# Substitutions in a nanobody against 8-oxo-dGTP diphosphatase

The target, 8-oxo-dGTP diphosphatase: MTQETIPQPNNTHSENNPVGRFMVAVGAVIVQEETKKILITQRANSQDWHPNEWEITYGRIAQHEDPHTGLRREVSEEIGITDLTIQHVLRVWHMYRGPQTAENDLIGITFVCTTAVQDVSLSHEHKAYRWVTPQEALQLISIEGIRKDIELYMQSA

The starting nanobody, numbered sequentially along its chain: EVQLVESGGGLVQAGGSLRLSCAASGRIDSSLTNGWFRQAPGKERTFVARIDGESGRTYYADSVKGRFTISRDNAKNTVYLQMNSLKPEDTAIYYCAAYADEAFRPSILYWGQGTQVTVSS

Here is the predicted structure of the unmutated complex.
């Protein structure tokens, strides 16, 4: 009995998608070239999660957007810095942005970046900014993923 | 599936103390942050305190610093909120939560059902 391989119609998306699909977020530890201080920003009081907490710049990239292009766009939009130099990847990490489902699956990439400017133009999502040493940043930042980024930066700097 | 169950709420006079407990009914990823939130009548749910699963580091809302202490007993899979020097403005439903506290804004993965705390003057 010879078994012929006959293509079967596949009318369902049931193969469990062996190639993953993820949201991608990019973030920056931004170092001021002259002072070697890093930029932290304070979330606006109107934010629904972690209001008034200090953070570094993060944002999701768009579909079809290169991670470096997306990072420059997010930094320009949120803090007004347009001379950003991307130096290297600091950390790659994973989370779910909600229930543990495919649509919430997220890969994050944190970069080390530099800038020659000190003046910052904040979006409405933040109410303040500071240039601080990494040690000062750890005194202010309570978000554990961001603390990991800053600790790794300190180890590699 | 994991369920978080709060207990220890009740009525207490101003200046008094209460200890809230949050027990997990299943295995929670030990790296998750555990937090307490509260919702006063007619207000939105606000952050109170959190403890990171890996580091054990704690953080508090300014309104409760020095009065409230969060802790965790890993053997009992339970998180506690010790509330001292209670004030009428601490009156709220208290919810425990578990979530990943990453660089991008976290979403709460698990919520408890809440326990009422009422502080009379």
């Amino acid at each position: 009995m010879t078994q012929e391989t006959i293509p079967q119609p596949n009318n369902t998306h049931s193969e469990n998608n062996p190639v993953g699909r993820f949201m991608v977020a990019v973030g920056a530890v931004i170092v001021q070239e002259e002072t070697k201080k890093i930029l932290i920003t304070q979330r606006a009081n109107s934010q629904d999660w972690h209001p008034n907490e200090w953070e570094i710049t993060y944002g999701r990239i768009a579909q079809h957007e290169d991670p470096h292009t997306g990072l420059r766009r997010e930094v320009s939009e949120e803090i007004g810095i347009t001379d950003l130099t991307i130096q290297h990847v600091l950390r790659v990490w994973h989370m779910y942005r909600g229930p543990q489902t495919a649509e919430n699956d997220l890969i994050g990439i944190t970069f080390v970046c530099t800038t020659a400017v000190q003046d910052v133009s904040l979006s409405h999502e933040h109410k303040a900014y500071r240039w601080v040493t990494p040690q000062e940043a750890l005194q202010l930042i309570s978000i554990e993923g961001i603390r990991k980024d800053i600790e790794l930066y300190m180890q590699s700097a | 599936e994991v369920q978080l169950v709060e207990s220890g709420g009740g009525l207490v006079q101003a200046g008094g103390s209460l200890r809230l407990s949050c027990a997990a009914s299943g295995r929670i990823d030990s790296s998750l942050t555990n937090g307490w939130f509260r919702q006063a009548p007619g207000k939105e749910r606000t952050f109170v305190a959190r403890i990171d699963g890996e580091s054990g580091r704690t953080y508090y809302a300014d309104s409760v610093k020095g009065r409230f202490t969060i802790s965790r007993d890993n053997a009992k899979n339970t998180v506690y909120l010790q509330m001292n020097s209670l004030k009428p403005e601490d009156t709220a439903i208290y919810y425990c939560a578990a979530y990943a506290d990453e660089a991008f804004r976290p979403s709460i993965l698990y919520w408890g059902q809440g326990t009422q705390v009422t502080v009379s003057s």

All structures and binding changes here are computed predictions, not observations.

## CDR2 and the front of CDR3

The first trial combined Ser55His + Tyr59Asn + Tyr99Leu. In CDR2, Ser55 grazed the target's Glu144 and Tyr59 rested on its Ser142; in CDR3, Tyr99 lay against its Trp49. All told, the variant was predicted to bind more weakly. It could not be placed with confidence, so the cause stayed unclear, and the starting design remained the incumbent, the best so far.

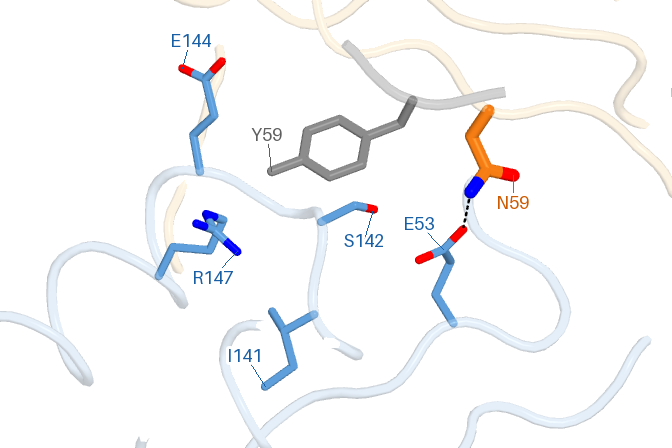
Tyr59Asn near the target's Ser142 and Glu144, with the old side chain gray, the new one orange and target residues blue. The close-ups each come from a single predicted structure, whose polar contacts are dashed; only those that persist from model to model count as bonds in the text.

Ala100Ile changed a CDR3 residue that only brushed the target's Met95. It came out ahead in the prediction and became the incumbent. Isoleucine packed against the methionine, probably filling nonpolar space that a methyl group could not.

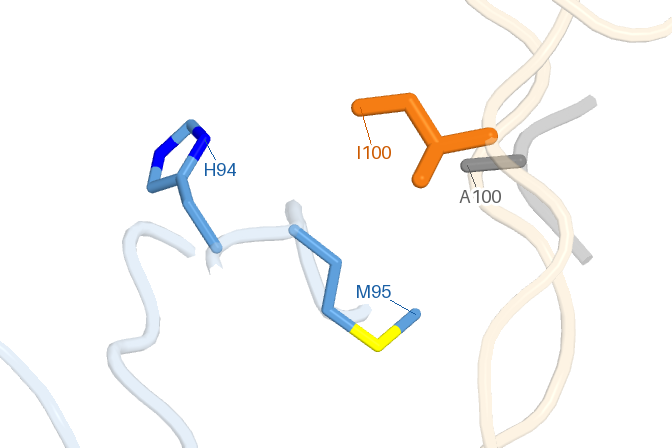
Ala100Ile beside the target's His94 and Met95.

Next came Thr33Val + Ser55Thr + Asp101Glu. Thr33, in CDR1, had no steady partner, Ser55 skimmed the target's Glu144, and Asp101 hydrogen-bonded to the backbone of Glu144 and Gly145. The set left predicted binding essentially unchanged and was dropped. Glu101 reached the target's Ile143 but lost the bond to Glu144, perhaps an even trade.

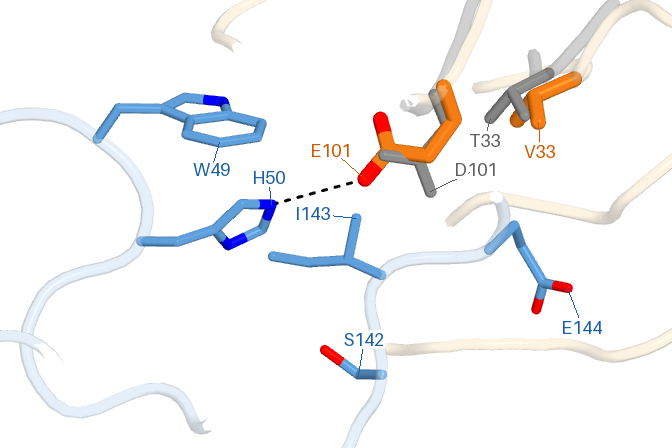
Asp101Glu and Thr33Val with the target's Ile143 and Glu144.

Arg57Lys + Asp101Gln + Glu102Asp altered Asp101's backbone contact along with other charged sites. Arg57, in CDR2, formed salt bridges with the target's Glu144 and Glu151, while Glu102 paired with its Arg91 and lay on its Trp93 and Met95. This variant was predicted to bind far more weakly. No reliable arrangement emerged to show why.

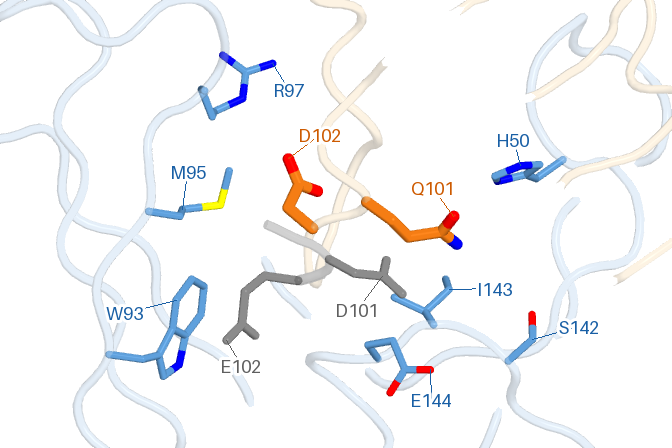
Glu102Asp and Asp101Gln near the target's Trp93, Met95 and Glu144.

Asp52His + Ser55Thr + Asp101Glu revisited the third trial's pair, adding a change at CDR2's Asp52, which pressed against the target's likewise negative Glu144. The computed result put it ahead, and it became the incumbent. His52 kept the packing without the repulsion, and Glu101 retained the backbone bonds while reaching the target's Ile143. Charge relief seemed the likeliest explanation, though Asp52His was never tested alone.

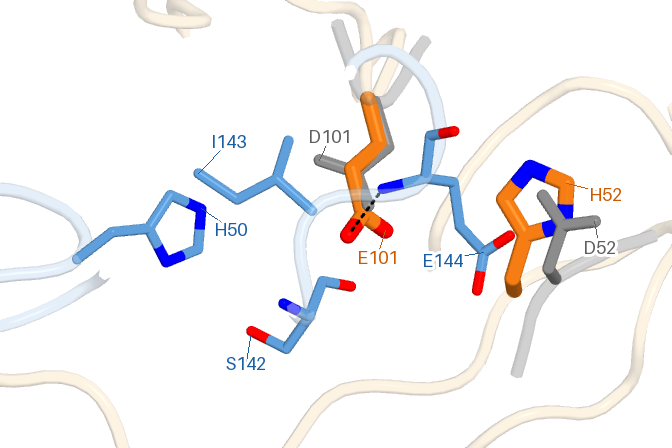
Asp101Glu and Asp52His around the target's Ile143 and Glu144.

## Along CDR3 and back to CDR2

Tyr110Arg replaced a CDR3 tyrosine hydrogen-bonded to the target's Gln100. It made no real difference to predicted binding and was not kept. Arginine found no steady partner, suggesting that the bond had contributed little.

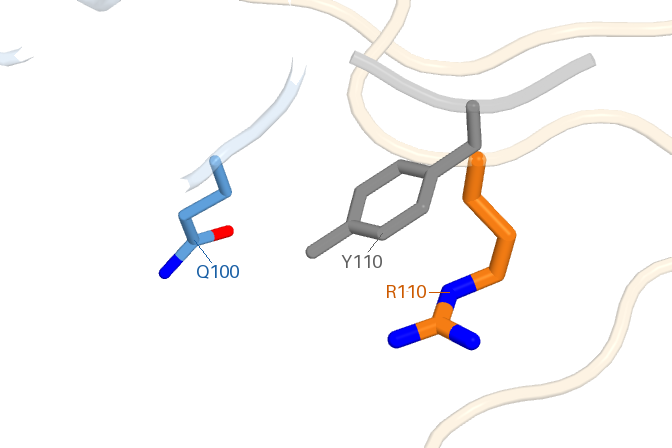
Tyr110Arg near the target's Gln100.

Ala103Leu enlarged a CDR3 residue nestled among the target's Tyr58, Trp93 and Ile146. The variant was predicted to bind more weakly. Leucine also touched the target's Gly145, but the binder's Ile100 left Met95, Glu101 lost its bond to Gly145, and Glu102 lost Arg91. The extra bulk apparently pushed the loop out of its seat.

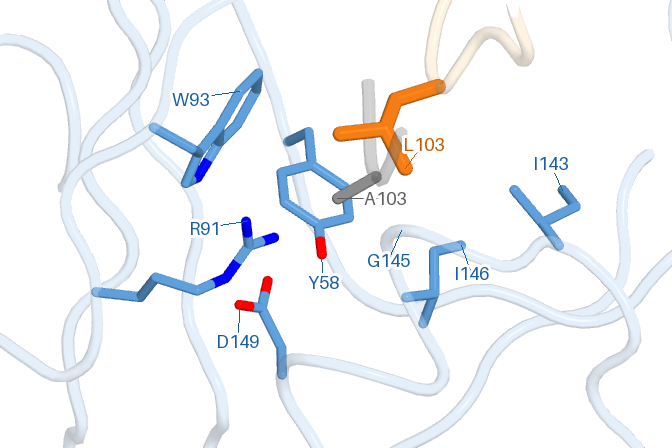
Ala103Leu among the target's Tyr58, Trp93 and Ile146.

Arg50Lys changed a CDR2 residue that paired with the target's Glu53 and hydrogen-bonded to its Ser142. It came out level in the model, so the incumbent stayed. Lysine gave up the salt bridge but added a bond to Ser142's backbone, which may have compensated.

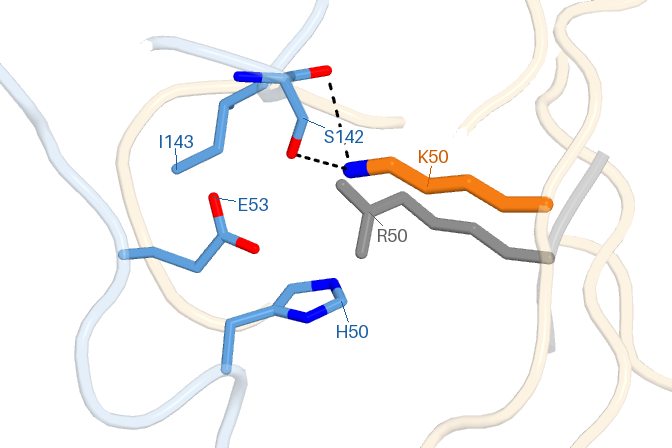
Arg50Lys near the target's Glu53 and Ser142.

Ala103Ile + Pro106Ile + Tyr110Trp changed the alanine in that pocket, a proline resting on the target's His50, and the tyrosine bonded to its Gln100. Together they sharply reduced predicted binding. Ile106 only grazed the target's Trp49, Trp110 had no lasting contact, and the binder's Glu101 lost its backbone bonds. Crowding by Ile103 would fit the leucine result, but was not isolated.

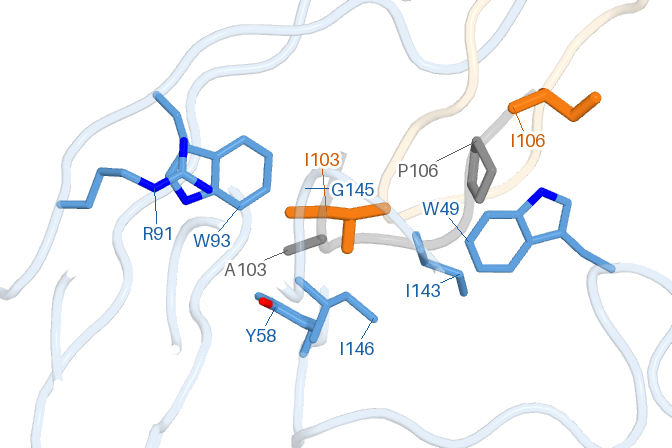
Ala103Ile and Pro106Ile with the target's Trp49, Tyr58, Trp93 and Ile146.

Glu102Asn removed the charge that paired with the target's Arg91, shortening a side chain that lay across its Trp93 and Met95. Predicted binding was about the same, and the glutamate stayed. Asparagine held only Met95; a new bond from the binder's Ser107 to the backbone of the target's Tyr96 may have offset the loss.

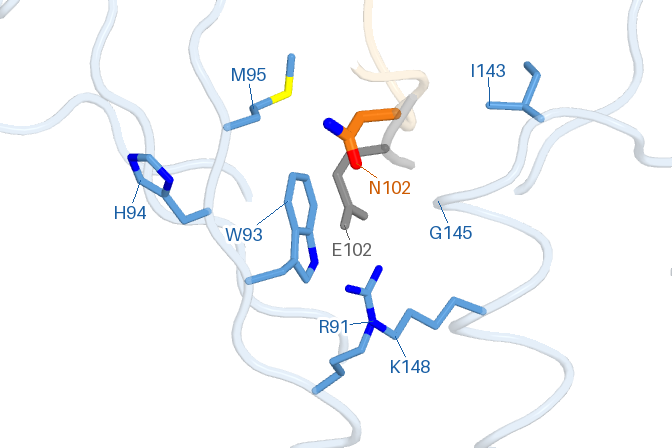
Glu102Asn near the target's Arg91, Trp93 and Met95.

Arg57Lys was then tried alone, where arginine formed a salt bridge with the target's Glu144 and lay against its Arg147. It fell far behind in the prediction, and the complex could not be modelled confidently. Positive charge was evidently not enough: arginine's reach and flat guanidinium group probably mattered, and this substitution could also account for the fourth trial.

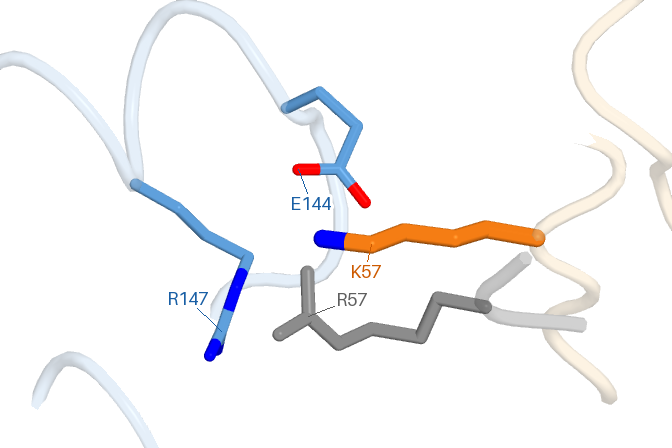
Arg57Lys beside the target's Glu144 and Arg147.

Ile100Leu + Glu101Asp + Ala103Pro changed the residues touching, respectively, the target's Met95, its Ile143 to Gly145, and its Tyr58–Trp93 pocket. The combination reduced predicted binding. Asp101 and Pro103 kept their predecessors' partners, whereas Leu100 left Met95 and barely reached the target's His94. That lost packing was a plausible cause, though unproven.

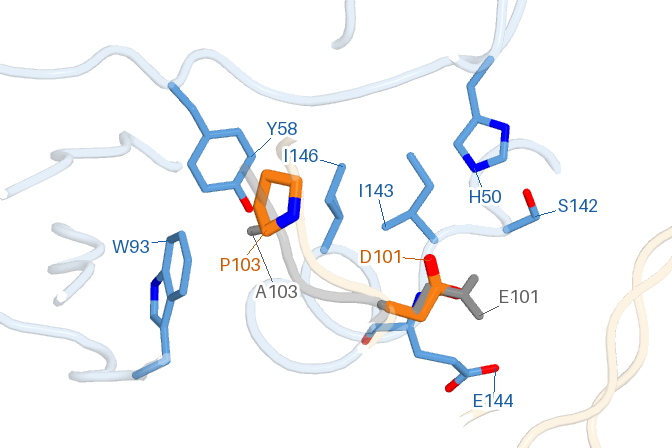
Glu101Asp and Ala103Pro with the target's Tyr58, Trp93, Glu144 and Ile146.

## The CDR3 flank beside the target's Tyr96 to Gln100

Ser107Thr + Ile108Val + Leu109Asp followed. Ser107 lay against the target's Arg97 and Gly98, Ile108 skimmed its Trp49, Gly98 and Pro99, and Leu109 rested on its Tyr96 and Gln100. The variant was predicted to bind far more strongly and became the incumbent. Thr107 hydrogen-bonded to the backbone of Tyr96 and Gly98, Asp109 bonded to Gln100, and Val108 stayed peripheral. The binder's Phe104 also gained a backbone bond to the target's Arg97, and Arg105 a salt bridge to its Glu55. Polar partners appeared to suit this stretch, although no single substitution could be credited.

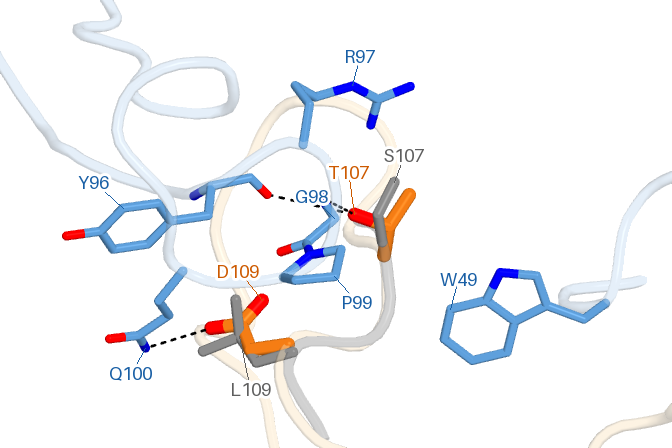
Ser107Thr and Leu109Asp along the target's Tyr96, Gly98 and Gln100.

## CDR1 and the middle of CDR3

Asp29Ser + Thr33Val + Ala103Pro changed CDR1 residues without steady partners, plus the pocket alanine, which now also touched the target's Gly145. In the model it came out far behind. CDR1 stayed clear of the target, Pro103 lost Gly145, and the binder's Phe104 lost its bond to the target's Arg97. Proline may have constrained the loop, but the CDR1 substitutions could have acted indirectly.

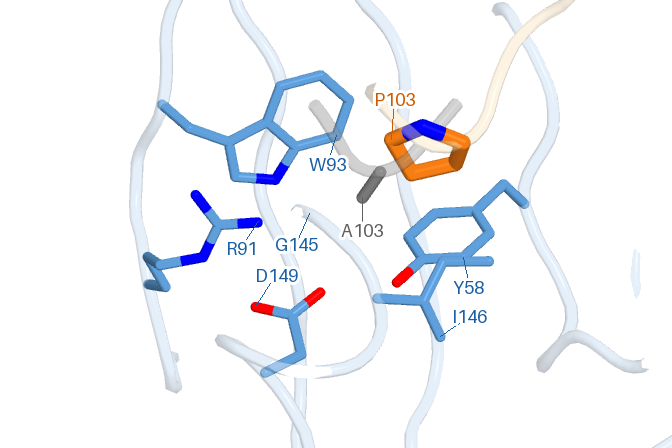
Ala103Pro among the target's Tyr58, Trp93, Gly145 and Ile146.

Glu102Asn returned on the new incumbent, where glutamate still engaged the target's Arg91, Trp93 and Met95. This time it greatly reduced predicted binding. Asparagine again held only Met95, while the binder's Ala103 lost the target's Trp93 and Ile100 its Tyr96. Perhaps the earlier compensation was unavailable because Thr107 already bonded to Tyr96; the contacts did not settle it.

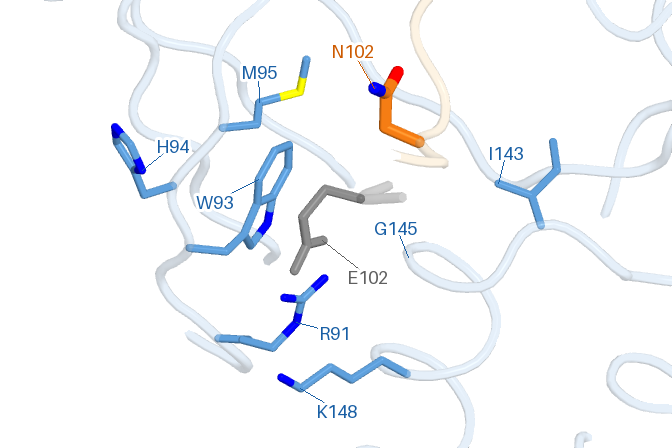
Glu102Asn beside the target's Arg91, Trp93 and Met95.

Leu32Tyr + Tyr99Ala + Glu102Asn paired that substitution with changes to a CDR1 leucine lacking steady contact and the tyrosine on the target's Trp49. The variant was predicted to bind far more weakly. Tyr32 bonded to the target's Gln100 and Ala99 still touched Trp49, but the Arg91 salt bridge and Ile100's packing were gone. Glu102Asn alone could have explained the drop.

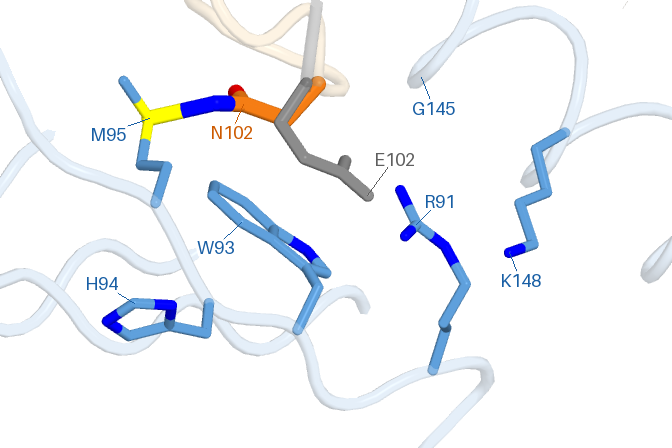
Glu102Asn with the target's Arg91, Trp93 and Met95.

## The whole interface

The best design came from the thirteenth trial and carried Asp52His + Ser55Thr + Ala100Ile + Asp101Glu + Ser107Thr + Ile108Val + Leu109Asp. Its interface was confidently modelled, and it was predicted to bind far more strongly than the starting nanobody.

Its sequence: EVQLVESGGGLVQAGGSLRLSCAASGRIDSSLTNGWFRQAPGKERTFVARIHGETGRTYYADSVKGRFTISRDNAKNTVYLQMNSLKPEDTAIYYCAAYIEEAFRPTVDYWGQGTQVTVSS

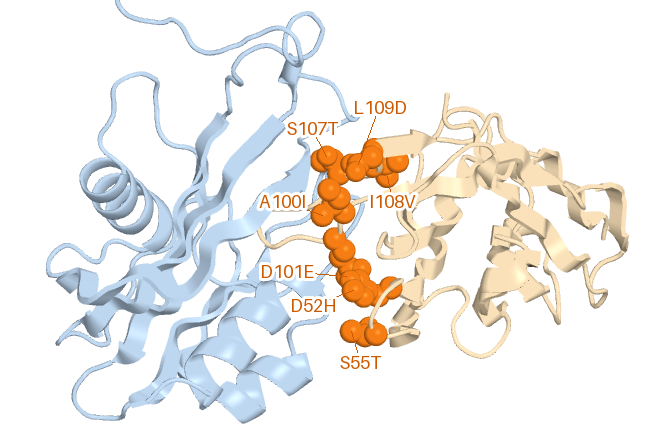
The final complex, with the target pale blue, the binder pale orange and side chains that differ from the start as orange spheres.

CDR3 carried most of the modelled interface. The predictions favored isoleucine at binder position 100 against the target's Met95, an acid at 101 by the Glu144–Gly145 backbone, glutamate at 102 facing Arg91, and a small alanine at 103 beside Tyr58 and Trp93. The binder's Phe104, never varied, packed extensively among the target's Ala25, Tyr58, Arg60, Trp93 and Leu106. Further along, the predictions favored threonine, valine and aspartate together at 107 to 109, with hydrogen bonds to the target's Tyr96–Gln100 stretch.

In CDR2, they favored arginine at 57 and, more tentatively, histidine in place of an acid at 52, both facing the target's Glu144. Binder positions 50 and 110 tolerated the single substitutions tried. The changes to avoid, by these predictions, were lysine at 57, bulk and possibly proline at 103, and asparagine at 102 once the 107–109 substitutions were in place.